# Tuning a nanobody against a phosphoribulokinase/uridine kinase domain protein

The target is a phosphoribulokinase/uridine kinase domain-containing protein from the Bacteroidota/Chlorobiota group. Its site combines helices, strands and loops, mixing acidic, basic and aromatic side chains.

Target sequence: MIIGIGGVSTAGKSSLAFQLRKHFSPKAKVKILCQDDFILPESEIPRIKKHIDWECPDSIDHDMYFQALQRERKVNEIIISEGLFAFNDERVGSLYDKRIFLMIERETFWKRKLADLRWGKEPEWYIEHIWNNYLKFGKIASERENVLRLHSDSKVDLEKVLEYLL

The starting binder was a 122-residue nanobody, numbered here sequentially rather than by an antibody scheme.

Starting sequence: QVQLQESGGGLVQAGGSLRLSCAASGNIFRINSTGWYRQAPGKEREFVAGISSSDVLRYADSVKGRFTISRDNAKNTVYLQMNSLKPEDTAVYYCAVLPSGARFNSGGFLYWGQGTQVTVSS

Predicted starting complex, target first:
């Protein structure tokens, strides 16, 4: 089973992925693939205002990501694919058996992003750029079926997620 | 409070091999990226090799084919196998933990080790 988890930065994708691995790992072989680990070499990533554009579809090596999903499917029972652009590439999206989309309000995104100093203090125009790229490329179509859509401004209901995954 | 402990450095002749280890407490390597960096005297610290939590591997051009990075999640340890060592590999080698993602040259660093000396004699 391959589970896709989408949502903007700070929506809680990695946290949910870790909770699911913790839940399933005693009885199943589980692998998490973080899409951000599959970036292109830095010299090949687009720039915006002399800043590296880390959060755009063209920063991701989608071929490597697709090949990794196919390879890990052969040796793991559950694969959790999580990323800002987890649903952007059609070929990658076709591998998902289940789809989870985490939504937060813009105000929650900004609050969490401003408190996130892992990358230093990012300029506000770049934080807004991340939000705009998410709106353009990171969303899943509202009419798409077989998607669990959850608001993650507050704690995600893990029981609801597990019920969907049955 | 995560502590990174490097070990396995030492003196070796050119053409020899060493295996460096970076041990940590907790789940640090399963959820983060890990890199090896080195600093020779009077030079800036440079990237050597990296492994992401998703097992994406990156190498500096100067070490490709000679060095291999790996992770043992059961032992909570990241390794750097260094083969065909050259005098120019002489440096202090540092283990570092980064947020998830493969931003080894431009990324934020969460934790650094204290370093281990590698000396390659001609």
């Amino acid at each position: 089973m391959i589970i896709g988890i989408g949502g903007v930065s700070t929506a809680g994708k990695s946290s949910l992925a870790f909770q699911l691995r913790k839940h399933f790992s005693p009885k199943a072989k589980v692998k998490i693939l973080c899409q951000d680990d599959f970036i292109l070499p830095e010299s090949e990533i687009p720039r915006i205002k002399k800043h590296i554009d880390w959060e755009c579809p063209d920063s991701i090596d989608h071929d490597m990501y697709f090949q990794a999903l196919q390879r890990e499917r052969k040796v793991n029972e559950i694969i959790i694919s999580e990323g800002l652009f987890a649903f952007n590439d059609e070929r990658v999206g076709s591998l998902y058996d289940k789809r989870i989309f985490l939504m937060i309000e813009r105000e929650t995104f900004w609050k969490r992003k401003l408190a996130d100093l892992r990358w230093g203090k990012e300029p506000e125009w770049y934080i807004e750029h991340i939000w705009n790229n998410y709106l353009k490329f990171g969303k899943i179509a509202s009419e798409r079926e077989n998607v669990l859509r959850l608001h993650s401004d507050s704690k995600v209901d893990l029981e609801k997620v597990l019920e969907y995954l049955l | 409070q995560v502590q990174l402990q490097e070990s396995g450095g030492g003196l070796v002749q050119a053409g020899g091999s060493l295996r460096l280890s970076c041990a940590a407490s907790g789940n640090i390597f399963r959820i983060n990226s890990t890199g090896w960096y080195r600093q020779a005297p009077g030079k800036e610290r440079e990237f050597v090799a990296g492994i992401s939590s998703s097992d994406v591997l990156r190498y500096a051009d100067s070490v490709k084919g000679r060095f291999t990075i790996s992770r043992d999640n059961a032992k909570n340890t990241v390794y750097l196998q260094m083969n065909s060592l050259k005098p120019e590999d002489t440096a202090v080698y540092y283990c570092a933990v980064l947020p998830s993602g493969a931003r080894f040259n431009s990324g934020g660093f969460l934790y650094w080790g204290q370093g281990t000396q590698v000396t390659v004699s001609s």

At the outset, CDR1 lay against target F18 and R21, CDR2 covered target K31 to I39, and CDR3 reached target W54, E55, R118 and W119. All structures and binding effects here came from computation, not measurement. Each mutant was built on the running best and compared with it.

## CDR3 and CDR1 around target F18

The double mutant S100R/G108N was predicted to bind more strongly than the starting design. Both original CDR3 residues had only grazed the target. R100 hydrogen-bonded to target S14 and packed against F18, despite lying near the positive R118. N108 rested on target R118 and W119 and hydrogen-bonded to the G120 backbone. Binder S106 lost contacts with target E42 and W54. Both swaps were kept, though this mutant could not divide the credit.

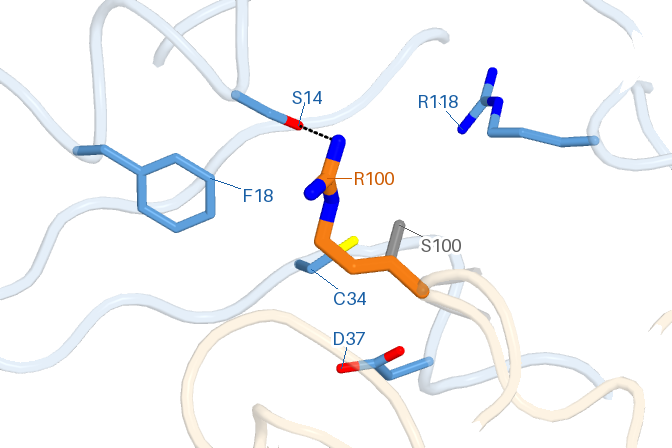
S100R near target S14, F18 and R118, with the old side chain gray, the new one orange and target residues blue. Throughout, dashed lines are the polar contacts of just the one model drawn; the description keeps to bonds found in a majority of the models.

When R100S was modeled, the complex was destabilized. Serine gave up the hydrogen bond to target S14 and the packing on F18, apparently being too short to reach. Since binder N108 stayed, this isolated a contribution from the arginine, which was retained.

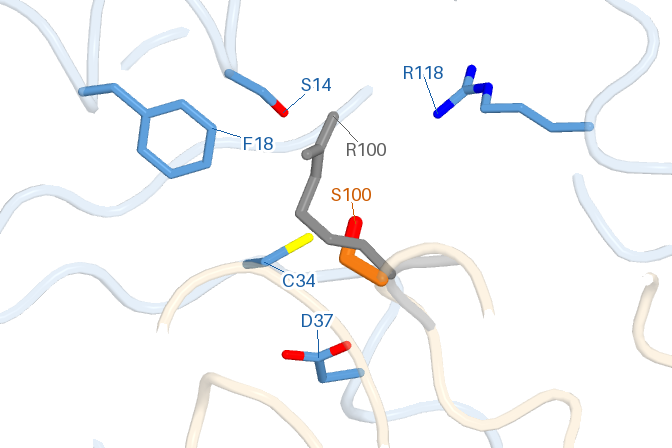
R100S beside target S14, F18, C34, D37 and R118.

The CDR1 swap I31D came out as affinity-enhancing in the prediction. Isoleucine had packed against target F18, and aspartate kept that contact while adding a salt bridge to R21. The charge pairing probably outweighed changes elsewhere, including binder A102 losing its contacts with target D36, D37 and I39. This became the running best.

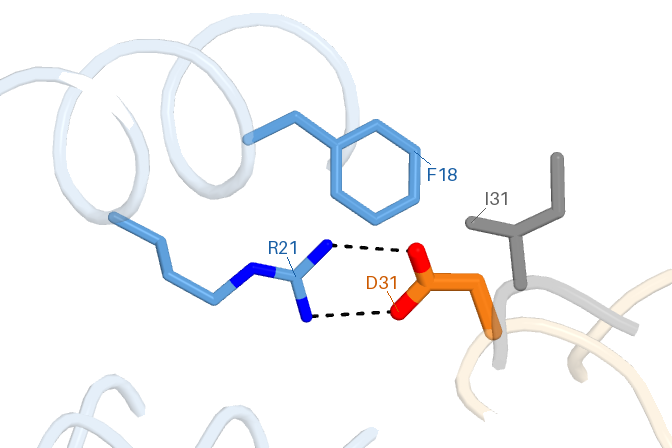
I31D beside target F18 and R21.

## CDR3 and CDR2 along the acidic patch

The G101R mutant seemed, by computation, to bind less strongly than the running best. CDR3's G101 had made a backbone hydrogen bond to target D37. Arginine kept it, packed against target D36 and W119, and formed salt bridges with D36 and E55. Those contacts did not explain the drop; perhaps the loop needed glycine's small size or backbone freedom. Glycine stayed.

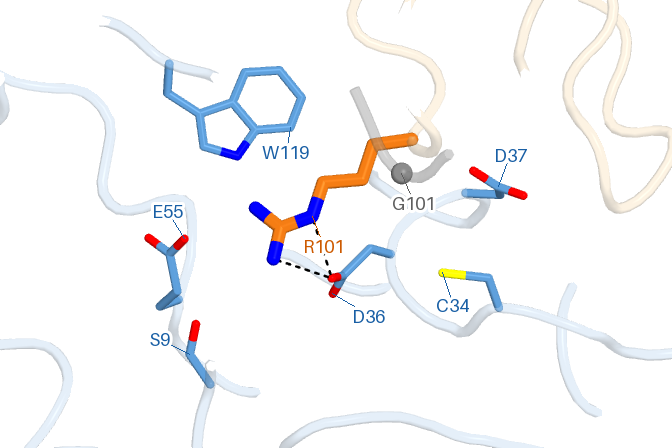
G101R among target C34, D36, D37, E55 and W119.

Modeling R100S, now with binder D31 present, destabilized the complex. In this background R100 had packed against target F18 and C34 and formed a salt bridge with E82. Serine only brushed C34 and D37, so the lost reach and charge were the likely cost, and arginine remained.

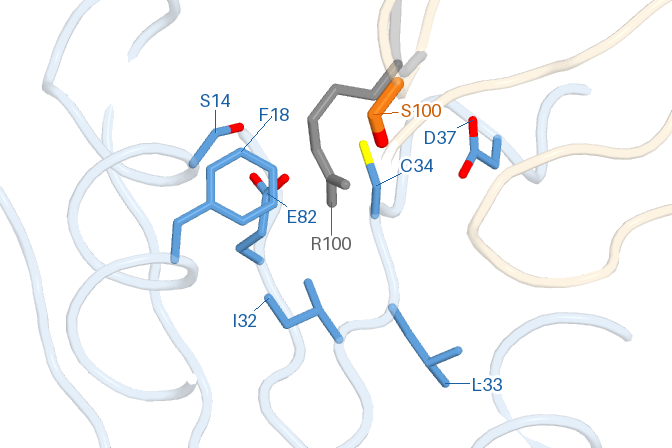
R100S near target F18, C34, D37 and E82.

R100K was predicted to preserve affinity. Lysine kept the salt bridge to target E82 and the packing on C34, trading the F18 contact for a hydrogen bond to S14. Either long, positive side chain evidently served, but with no gain the swap was not adopted.

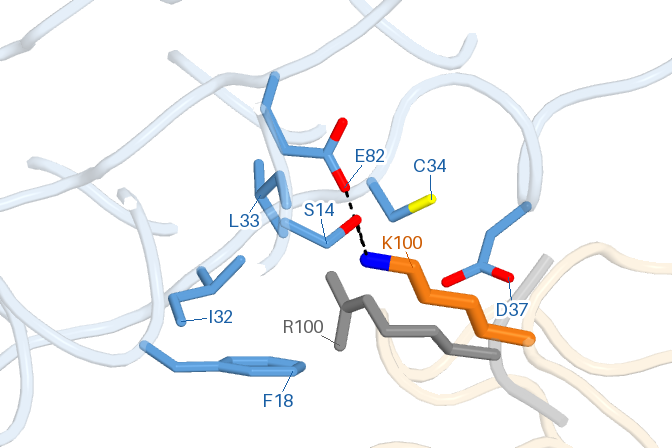
R100K near target S14, F18, C34 and E82.

The R58Y/G101N mutant was expected to bind less strongly than the running best. In CDR2, R58 had hydrogen-bonded to the backbone of target D37 and I39, and tyrosine held only D37. N101 kept glycine's backbone bond and added packing against target D36 and W119. Either swap could have been responsible, and both were dropped.

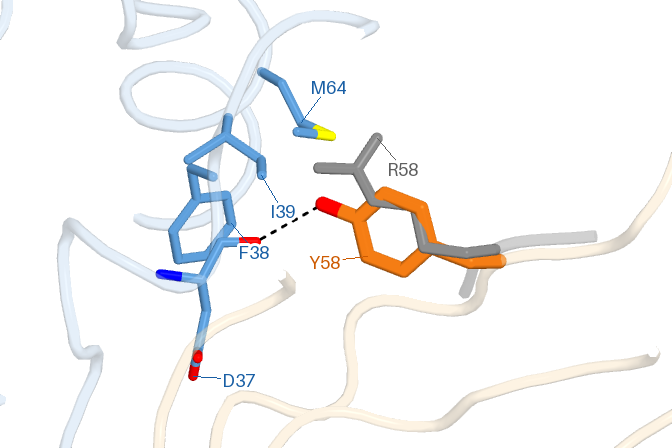
R58Y beside target D37, F38, I39 and M64.

With S53K in CDR2, the modeled complex was greatly destabilized. Serine's hydrogen bond to target D37 gave way to a salt bridge, plus packing on C34. However, binder G101 lost its bond to target D37, R100 its bridge to target E82, and D31 its packing on target F18. The longer side chain probably disturbed the neighboring loops, and it was discarded.

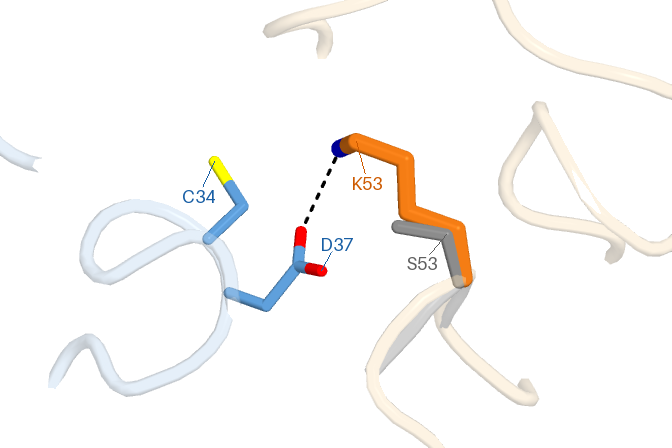
S53K beside target C34 and D37.

## Three loops around target D36, D37 and R21

S33D in CDR1 registered as affinity-preserving in the model. Serine had hardly reached target D37, and aspartate put a like charge near it. Any repulsion may have been mild, or offset as binder R103 gained contacts with target E55 and W119. The running best was unchanged.

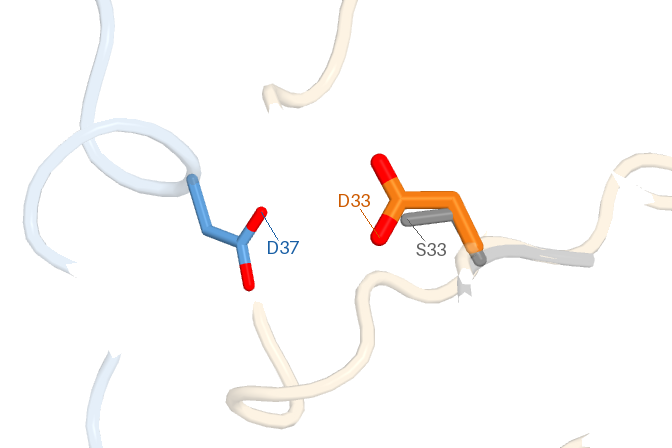
S33D near target D37.

The CDR3 mutant A102G was predicted to bind more strongly than the running best. Alanine had leaned on target W119, whereas glycine made a backbone-to-backbone hydrogen bond with D36. Next door, binder R103 gained a salt bridge to target E55 and packing on W119, although binder S52 and R58 lost hydrogen bonds to target D37. Removing the methyl group plausibly let the loop settle more comfortably, and the swap was carried forward.

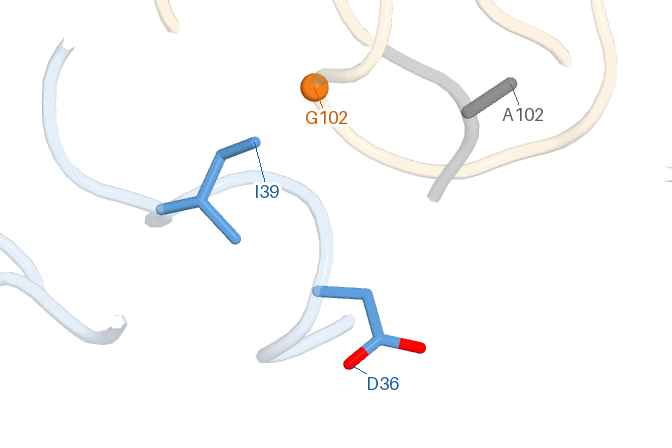
A102G near target D36 and I39, with the old binder laid onto the new pose.

When S52D was modeled in CDR2, the complex was severely destabilized. Serine had sat directly against target D37, but the mutant could not be placed reliably on the target, so its contacts were unknown. Repulsion between closely spaced carboxylates was a reasonable guess. Serine stayed.

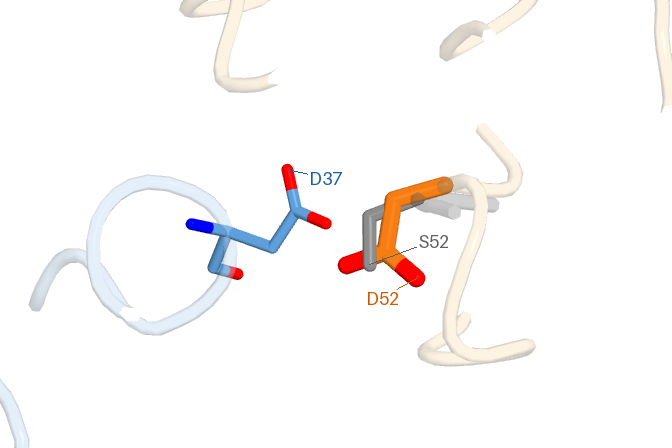
S52D shown with target D37.

R30E in CDR1 left the predicted affinity about level. Arginine had packed against target R21 despite their like charges, and glutamate formed a salt bridge instead. The contacts did not explain the lack of gain, though binder D31 already offered that arginine a partner. The swap was not kept.

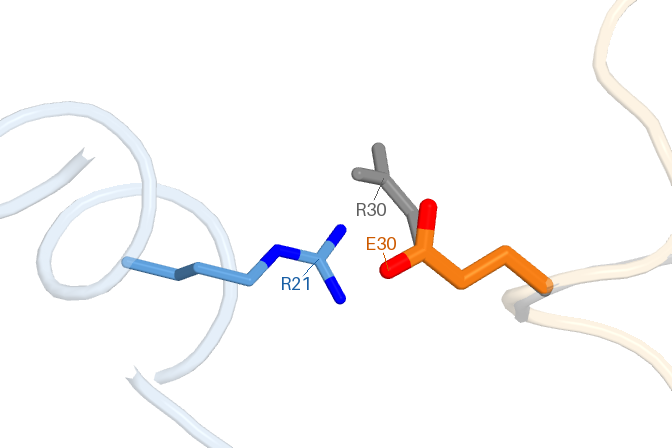
R30E beside target R21.

## CDR3 at the tryptophans, CDR2 at target D37

The CDR3 mutant P99V/R103T appeared in the model to bind less strongly than the running best. Valine packed against target R118 and W119, as proline had. Threonine still touched target W54 but lacked arginine's W119 packing and E55 salt bridge, and binder G101 and G102 lost their backbone bonds. Either the shorter side chain or the loss of proline's rigidity could have mattered, and neither swap was retained.

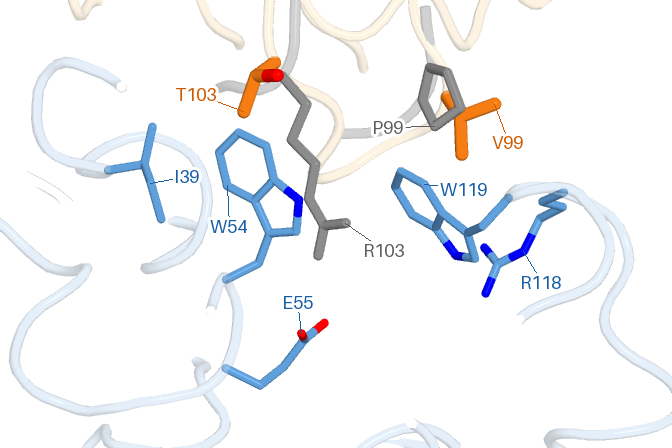
R103T and P99V near target W54, E55, R118 and W119.

Modeling S54A together with G101V strongly destabilized the complex. CDR2's S54 had hydrogen-bonded to target D37 and the C34 backbone while packing against L33, D37 and F38. Alanine kept only the packing on D37 and F38. V101 lacked glycine's backbone bond to target D37, and binder R100 shifted off target F18 and C34. Both swaps removed hydrogen bonds, so the blame could not be split, and both were dropped.

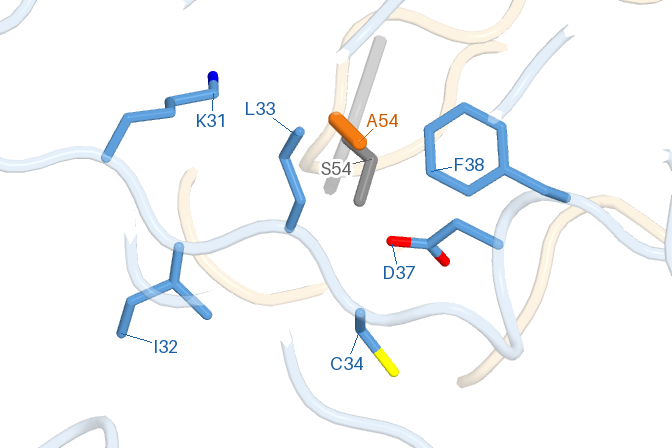
S54A beside target L33, C34, D37 and F38.

S52G was computed to be affinity-preserving. Glycine lost most of serine's contact with target D37, while binder S53 and R58 gained hydrogen bonds to that residue. This suggested that position 52 needed to be small and neutral more than it needed a hydroxyl. The running best stood.

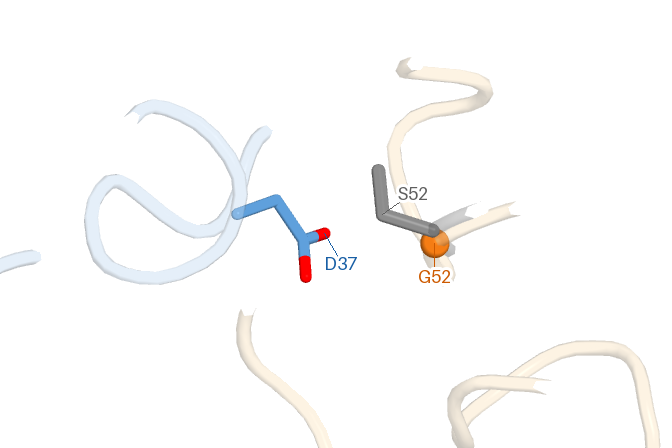
S52G near target D37.

G101R, now next to binder G102, was predicted to bind far less strongly than the running best. Arginine formed salt bridges with target D36 and E82 and packed against C34, D36 and W119, but lay near the positive K13 and R118. The backbone bonds from binder 101 and 102 to target D37 and D36 disappeared. As before, a bulky side chain seemed to suit this stretch poorly, and glycine stayed.

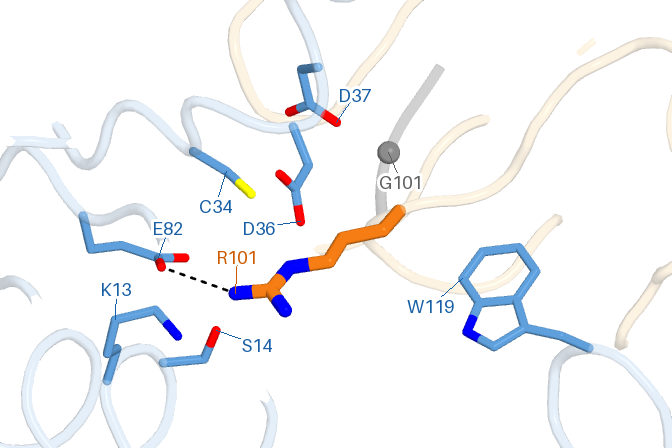
G101R among target K13, C34, D36, D37, E82 and W119.

## What the target wants from a binder

The overall best carried I31D, S100R, A102G and G108N. It had a confidently predicted interface and was computed to bind far better than the starting design.

Final sequence: QVQLQESGGGLVQAGGSLRLSCAASGNIFRDNSTGWYRQAPGKEREFVAGISSSDVLRYADSVKGRFTISRDNAKNTVYLQMNSLKPEDTAVYYCAVLPRGGRFNSGNFLYWGQGTQVTVSS

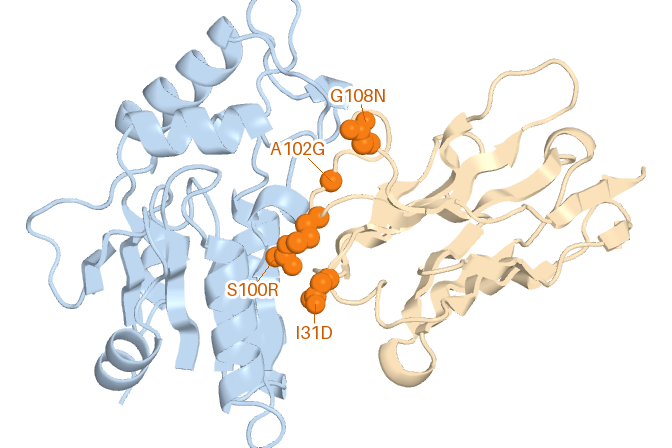
The whole final complex, with the target pale blue, the binder pale orange and side chains that differ from the start as orange spheres.

The predictions favored small binder residues around target D36 and D37: serine at 53, serine or glycine at 52, and glycines at 101 and 102, whose backbone supplied the hydrogen bonds. They favored charge farther out, with arginine or lysine at binder 100 reaching target E82 and aspartate at binder 31 pairing with target R21.

Binder S54 hydrogen-bonded to target C34 and D37, R58 held the target backbone, R103 spanned target W54, E55 and W119, and P99 and N108 rested on target R118. These looked worth keeping, although each was only changed alongside another swap.

The models argued against aspartate at binder 52, lysine at 53, serine at 100 and probably any side chain at 101. A new salt bridge was no guarantee of better predicted binding, especially where it came at the expense of the close backbone fit around target D37.